Student: Which surface of the target, Candida NAS2, does this minibinder cover?

Target: MSTSNSTSESNDSGFQGLMKSLNLDPNQYKVYDKSEFPHKTFQELSQIKTNIESQLKNLFDLLKYQHNVDMDSPLVTKDGFPRSDIDVVSIRLIRTHIIRLKNDYKNLLEVLESKMEEEFARLKKEAEK

Starting binder: PMTLVEEGIELVKLFIKIFGPEKVLKVFLKYFGKALMGDPNSTEQEKELAKKLYEAIMKAKNQ

A model of the two together, with the target as the first chain:
């Protein structure tokens, strides 16, 4: 089990360090800039969707099976002290990444629907020639 | 190079994978509903495309 005494890192570098310590590919655990979505093809966006879904599944499994928490589990005792039975730092890093990915997913789906409408419009215009 | 019908069917399959056939059908009808119903202002190419895409979507809806 990991301990809270590993390394003190910033949130972004901390999450990537956590993934590397678990021997997980950092290229498969990245976030996305929504401003780049409109410039990508439908096929590229569909691949990003698959990546986000895979990350979310794996990160929720990591919380549940490795750290014995979910997104809502308290990280403090009744007395207000951080729990000593869990790796609070790692859990917060994972939760923060999940929240960002859910927002990325929402933004991605909005762009994908817009592109679907654009593709139907294009097919109709080509068929009218 | 792919034909317009072949390209359209591939795109519809991708859309169905992402959104499911019911959402895709609703959006499809917005653009191709008139041609599917035989609107005389639609070209024959558009009517054929609409028919083929509709068939692909309905096949995915399961019965």
């Amino acid at each position: 089990m990991s301990t809270s005494n590993s390394t003190s890192e910033s949130n972004d570098s901390g999450f990537q360090g956590l993934m590397k310590s678990l021997n997980l590919d950092p290229n498969q655990y990245k976030v996305y800039d929504k401003s780049e979505f409109p410039h990508k093809t439908f096929q590229e966006l569909s691949q990003i969707k698959t990546n986000i879904e895979s990350q979310l599944k794996n990160l929720f499994d990591l919380l549940k099976y490795q750290h014995n928490v979910d997104m809502d589990s308290p990280l403090v005792t009744k007395d207000g002290f951080p729990r000593s039975d869990i790796d609070v730092v790692s859990i917060r890093l994972i939760r923060t990444h999940i929240i960002r990915l859910k927002n990325d997913y929402k933004n991605l789906l909005e762009v994908l629907e817009s592109k679907m409408e654009e593709e139907f419009a294009r097919l109709k215009k080509e068929a009218e020639k | 190079p792919m034909t317009l019908v072949e390209e359209g069917i591939e795109l519809v399959k991708l859309f169905i994978k992402i959104f499911g056939p019911e959402k895709v059908l609703k959006v499809f009808l917005k653009y191709f509903g008139k041609a599917l119903m035989g609107d005389p202002n639609s070209t024959e190419q558009e009517k054929e495309l609409a028919k083929k895409l509709y068939e692909a979507i309905m096949k995915a809806k399961n019965q």

Tutor: Mostly one helical face. The target's L112, M116, F120 and L123 form a hydrophobic strip, with F42 nearby and charged E113, E117, E119, R122 and K124 along the edges. All structures and outcomes here are computed, not measured. Each round edits the binder and is compared with the incumbent, the best design so far.

Student: Binder Y31 touches target E117, F120 and A121, hydrogen-bonding to E117. What would you anticipate from Y31K?

Tutor: Essentially no change in predicted binding. Lysine keeps the F120 contact and a backbone hydrogen bond to target K124. Binder positions 30 and 31 both lose their bonds to E117, which therefore seem dispensable. Only improvements carry forward, so Y31 stays.

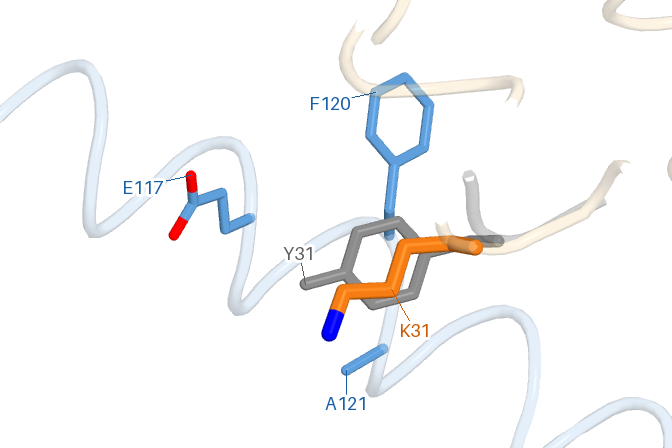
Y31K beside target E117, F120 and A121, with the old side chain gray, the new orange and target residues blue. The close-ups each come from a single predicted structure, whose polar contacts are dashed; the text follows the consensus of the predictions, so the two can differ.

Student: Binder F28 rests on target F120. Is F28Y worth pursuing?

Tutor: Not for binding, which is predicted to be unchanged. The ring still meets F120, and the hydroxyl apparently adds nothing.

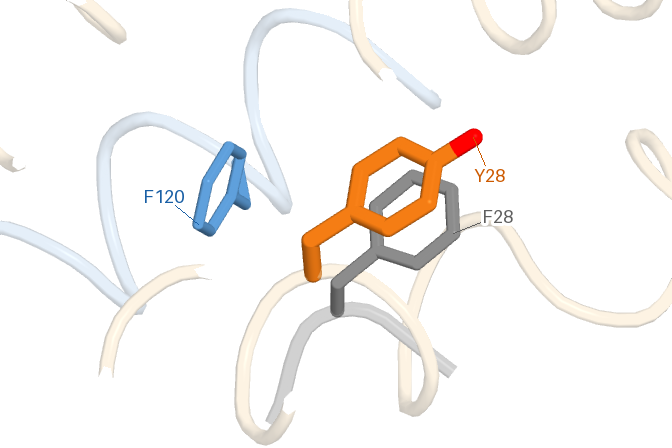
F28Y beside target F120.

Student: Binder F15 touches target F42, M116, E119 and F120, while binder F19 covers target L112, E113 and M116. F15Y and F19K, plus F28W: good idea or bad?

Tutor: Bad idea; predicted binding drops. Y15 hydrogen-bonds to the target backbone but leaves E119 and F120, while K19 and W28 make only glancing contact. Lost hydrophobic packing probably matters, though no single edit can be blamed.

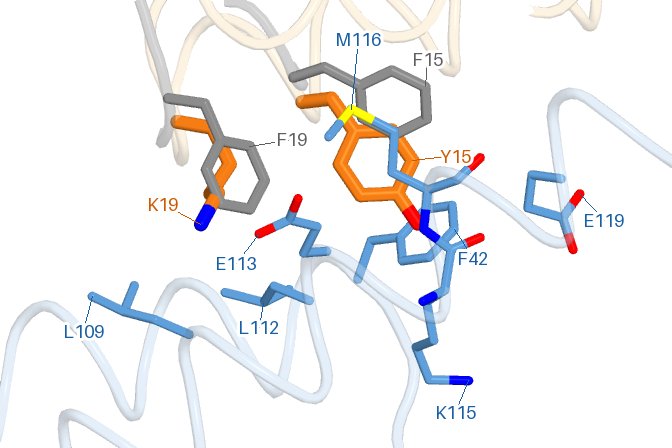
F15Y and F19K among target F42, L112, E113 and M116.

Student: Binder K30 forms a salt bridge with target E117. Would F19H, F28W and K30H together be expected to weaken binding?

Tutor: No, comparable binding is predicted. That bridge goes, but H19 keeps phenylalanine's partners and hydrogen-bonds to the backbone of target L112. Tolerance of W28 here suggests that the previous decline came from position 15 or 19.

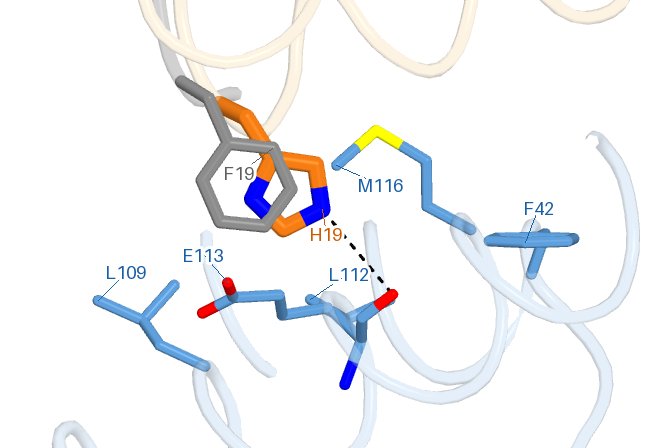
F19H beside target L112, E113 and M116.

Student: Binder K23 and E46 pair with target E113 and K124 respectively, and binder V27 touches target M116, E117 and F120. What should I expect from K23R, V27I and E46Q?

Tutor: About the same computed binding. R23 and I27 preserve their contacts, and Q46 trades its salt bridge for a hydrogen bond to K124's backbone. These similar side chains seem to do similar jobs.

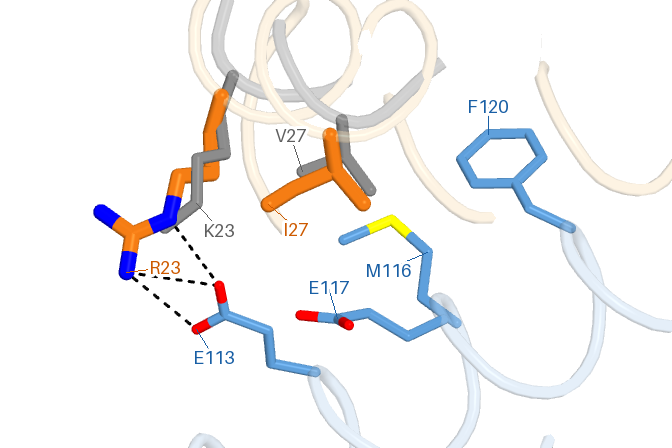
V27I and K23R beside target E113, M116, E117 and F120.

Student: Binder L53 only grazes target L123. Is L53A worth making?

Tutor: Not for affinity, which holds in the model. Alanine has no lasting target contact, and binder L49 slips off L123. Position 53 looks peripheral.

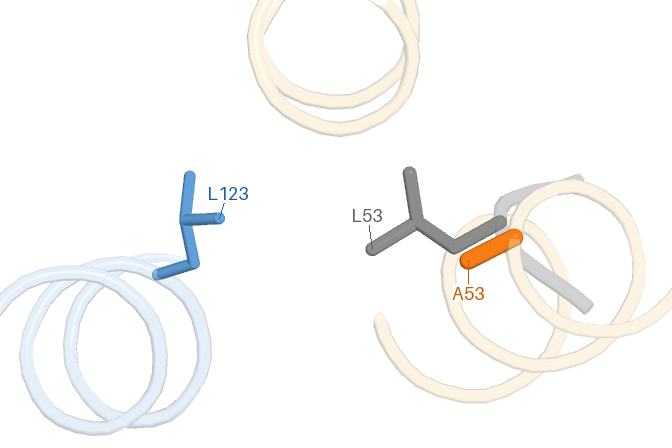
L53A near target L123.

Student: Binder L11 leans on target L123. Is L11K a good idea or a bad one?

Tutor: A good one: predicted affinity rises, and this becomes the incumbent. Lysine lies against target E119. A positive charge beside that acid plausibly helps, although this model shows no salt bridge between them.

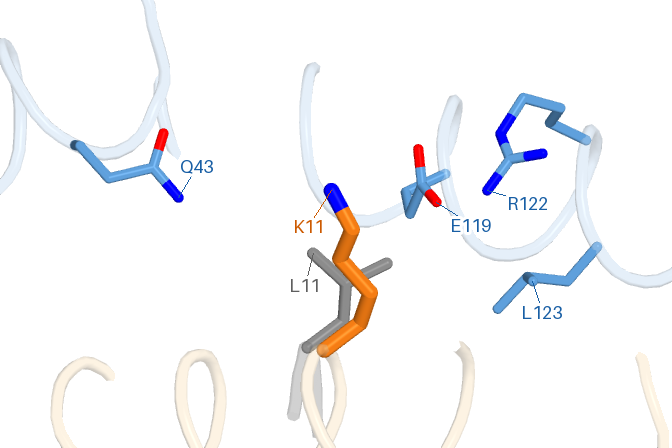
L11K among target Q43, E119, R122 and L123.

Student: Binder Q45 touches target A127. Would you expect Q45L to bind less well than the incumbent?

Tutor: No, similar binding is expected. Leucine meets the same alanine, which probably offers little extra surface to bury.

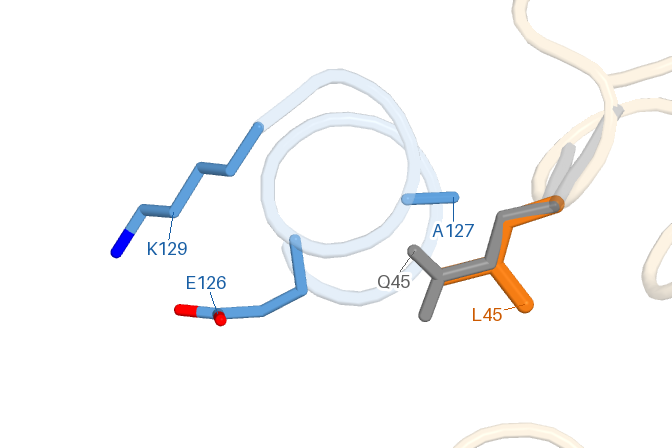
Q45L near target E126, A127 and K129.

Student: Binder L14 sits against target F42. What do you anticipate for L14E?

Tutor: Essentially no predicted change. Glutamate hardly reaches F42, suggesting that leucine's contact contributes little.

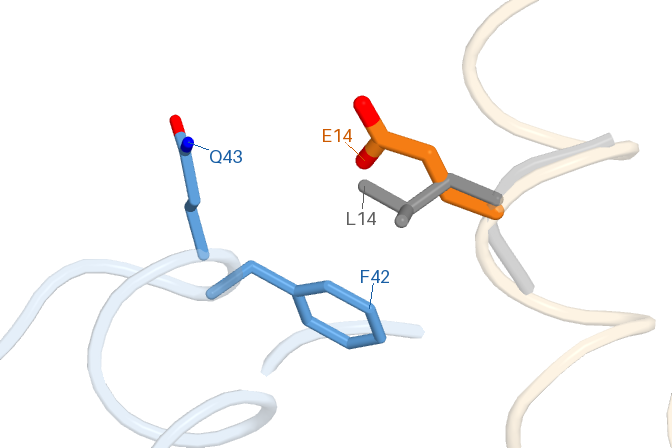
L14E near target F42 and Q43.

Student: Back at binder Q45, beside target A127, is Q45N worth pursuing?

Tutor: Not for binding; the prediction is level. The shorter amide still reaches A127, so this position seems permissive.

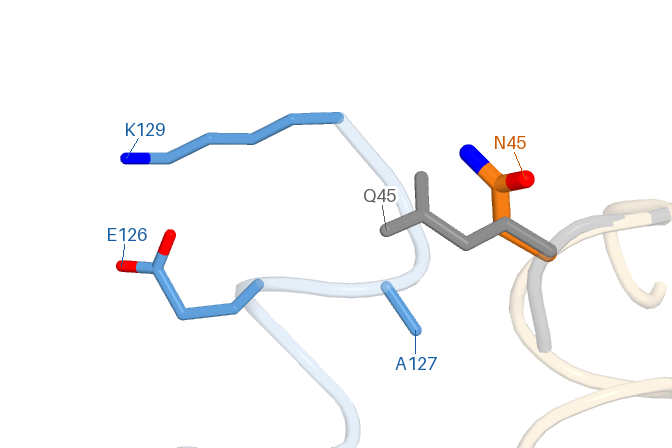
Q45N near target E126, A127 and K129.

Student: Binder G8 skims target L123, binder F32 contacts target F120, L123 and K124, and binder E46 pairs with K124. Are G8M, F32P and E46Y a good combination?

Tutor: No, predicted binding falls sharply. All three new residues touch the target, but the E46 bridge disappears, as do hydrogen bonds from binder Y31 and T43. Proline lacks a backbone amide hydrogen and may distort the second helix, though its effect is not isolated.

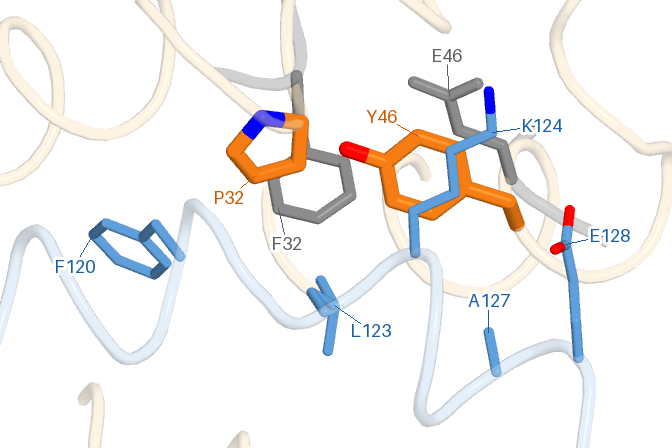
E46Y and F32P beside target F120, L123, K124 and A127.

Student: Binder L4 touches target E126 and A127, binder V24 brushes target M116 and F120, and binder L49 meets target L123. Would L4R, V24S and L49Q be expected to weaken binding?

Tutor: Yes, much weaker binding is predicted. R4 keeps only E126, S24 stays marginal, and Q49 scarcely reaches L123. Making all three polar may disrupt both the interface and the binder's own packing.

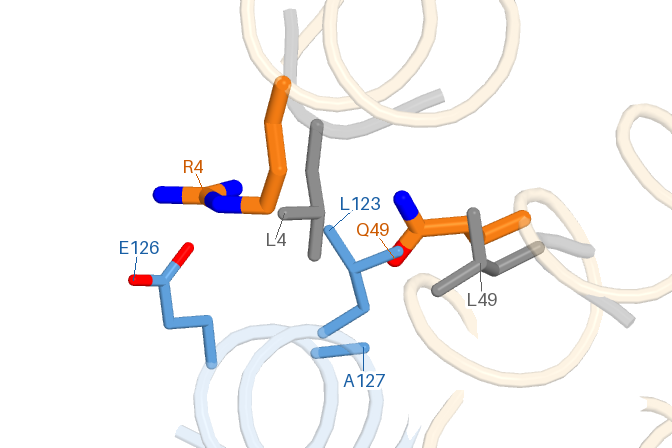
L4R and L49Q near target L123, E126 and A127.

Student: Binder L14 contacts target F42, binder F19 spans target L112, E113 and M116, and binder Q45 meets target A127. What would L14E, F19L and Q45L do together?

Tutor: They improve predicted binding, and all three join the incumbent. E14 touches F42, L19 covers L112 and M116, and L45 meets A127. Binder V24 and V27 gain contacts with M116 and E113 respectively, perhaps because the smaller L19 lets them approach. L14E and Q45L were each neutral alone, which points to F19L or to the combination.

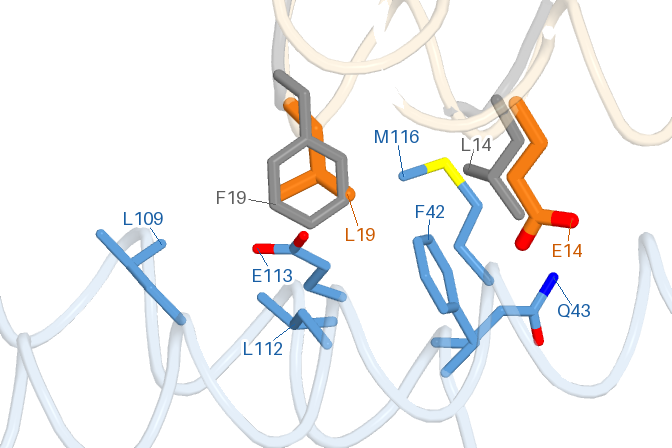
F19L and L14E among target F42, L112, E113 and M116.

Student: Binder G8 is just within reach of target L123. Is G8S worth adopting?

Tutor: Not for binding, which is computed to stay level. Serine contacts L123 and binder K11 gains a salt bridge to target E119, but binder L49 leaves L123. Gains and losses may cancel.

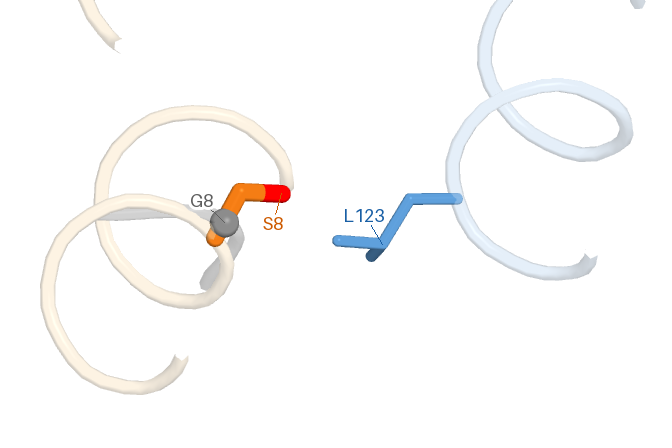
G8S beside target L123.

Student: Binder E10 has no consistent target partner. E10D: good or bad?

Tutor: Neither, really. Predicted binding holds steady, presumably because aspartate also stays clear of the target.

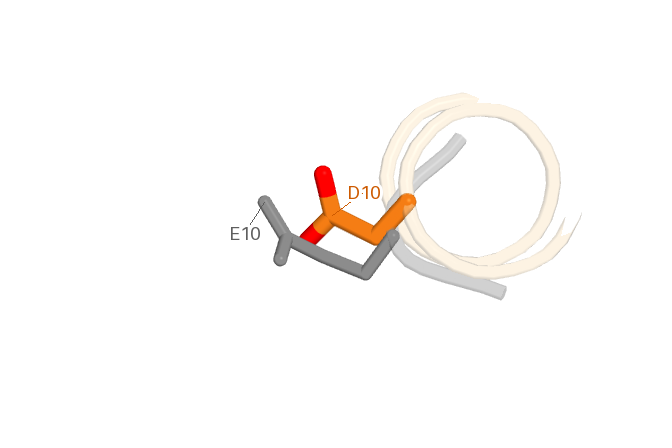
E10D, with no target residue close enough to draw.

Student: Binder F15 and F32 both contact target F120 and its neighbors, and binder E46 bridges to target K124. Would you expect a variant with F15K, F32I and E46D to bind less well?

Tutor: Yes, far weaker binding is predicted. The binder cannot be placed reliably, so there are no contacts to interpret. Losing two rings and putting a charge against the hydrophobic strip is a plausible cause.

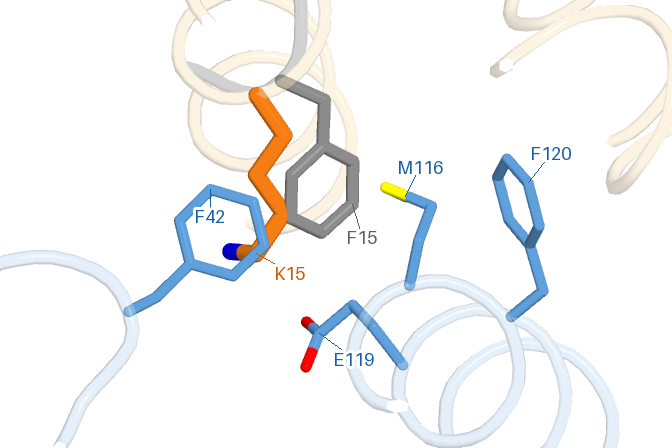
F15K with target F42, M116, E119 and F120.

Student: Binder F32 lies against target F120, L123 and K124. Is F32Y worth pursuing?

Tutor: Not for binding; the prediction is unchanged. Tyrosine hydrogen-bonds to the backbone of F120 and K124 but leaves L123, possibly an even trade.

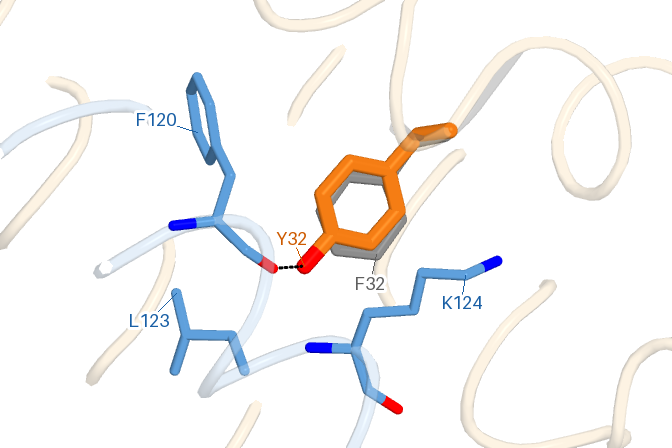
F32Y beside target F120, L123 and K124.

Student: Binder L4 rests on target E126 and A127. Is L4M a good idea or a bad one?

Tutor: Neither; modelled affinity holds. Methionine keeps both contacts, so another hydrophobic side chain apparently serves as well.

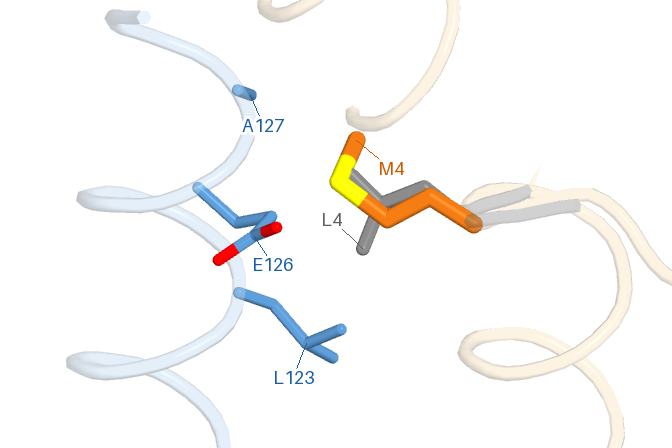
L4M near target L123, E126 and A127.

Student: Which design is best overall?

Tutor: The one carrying L11K, L14E, F19L and Q45L. It is predicted to bind far better than the start, with a confidently modelled interface.

Final binder: PMTLVEEGIEKVKEFIKILGPEKVLKVFLKYFGKALMGDPNSTELEKELAKKLYEAIMKAKNQ

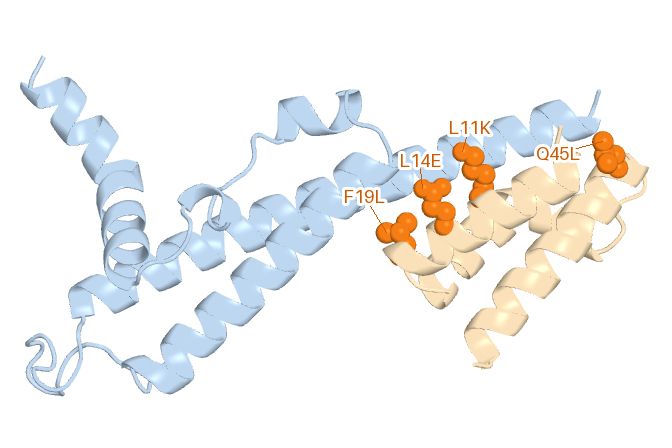
The final complex, with the target pale blue, the binder pale orange and side chains that differ from the start as orange spheres.

Student: What does this target want from a binder?

Tutor: The predictions favor hydrophobic cover for the strip. Binder F15 and F32 appear to carry the interface around target F120, supported by binder V12, V27, F28 and Y31. Keep phenylalanine at 15 and a ring at 28 and 32, where tyrosine also fits. Leucine at 19 suits target L112 and M116, at least alongside binder E14 and L45.

At the edge, the predictions favor lysine at binder position 11, near target E119. Positions 10, 14, 45 and 53 tolerate the edits tried, and extra hydrogen bonds bring no evident gain. Avoid lysine at 15 or 19, proline at 32, and making 4, 24 and 49 polar together, remembering that each of these warnings comes from combined edits.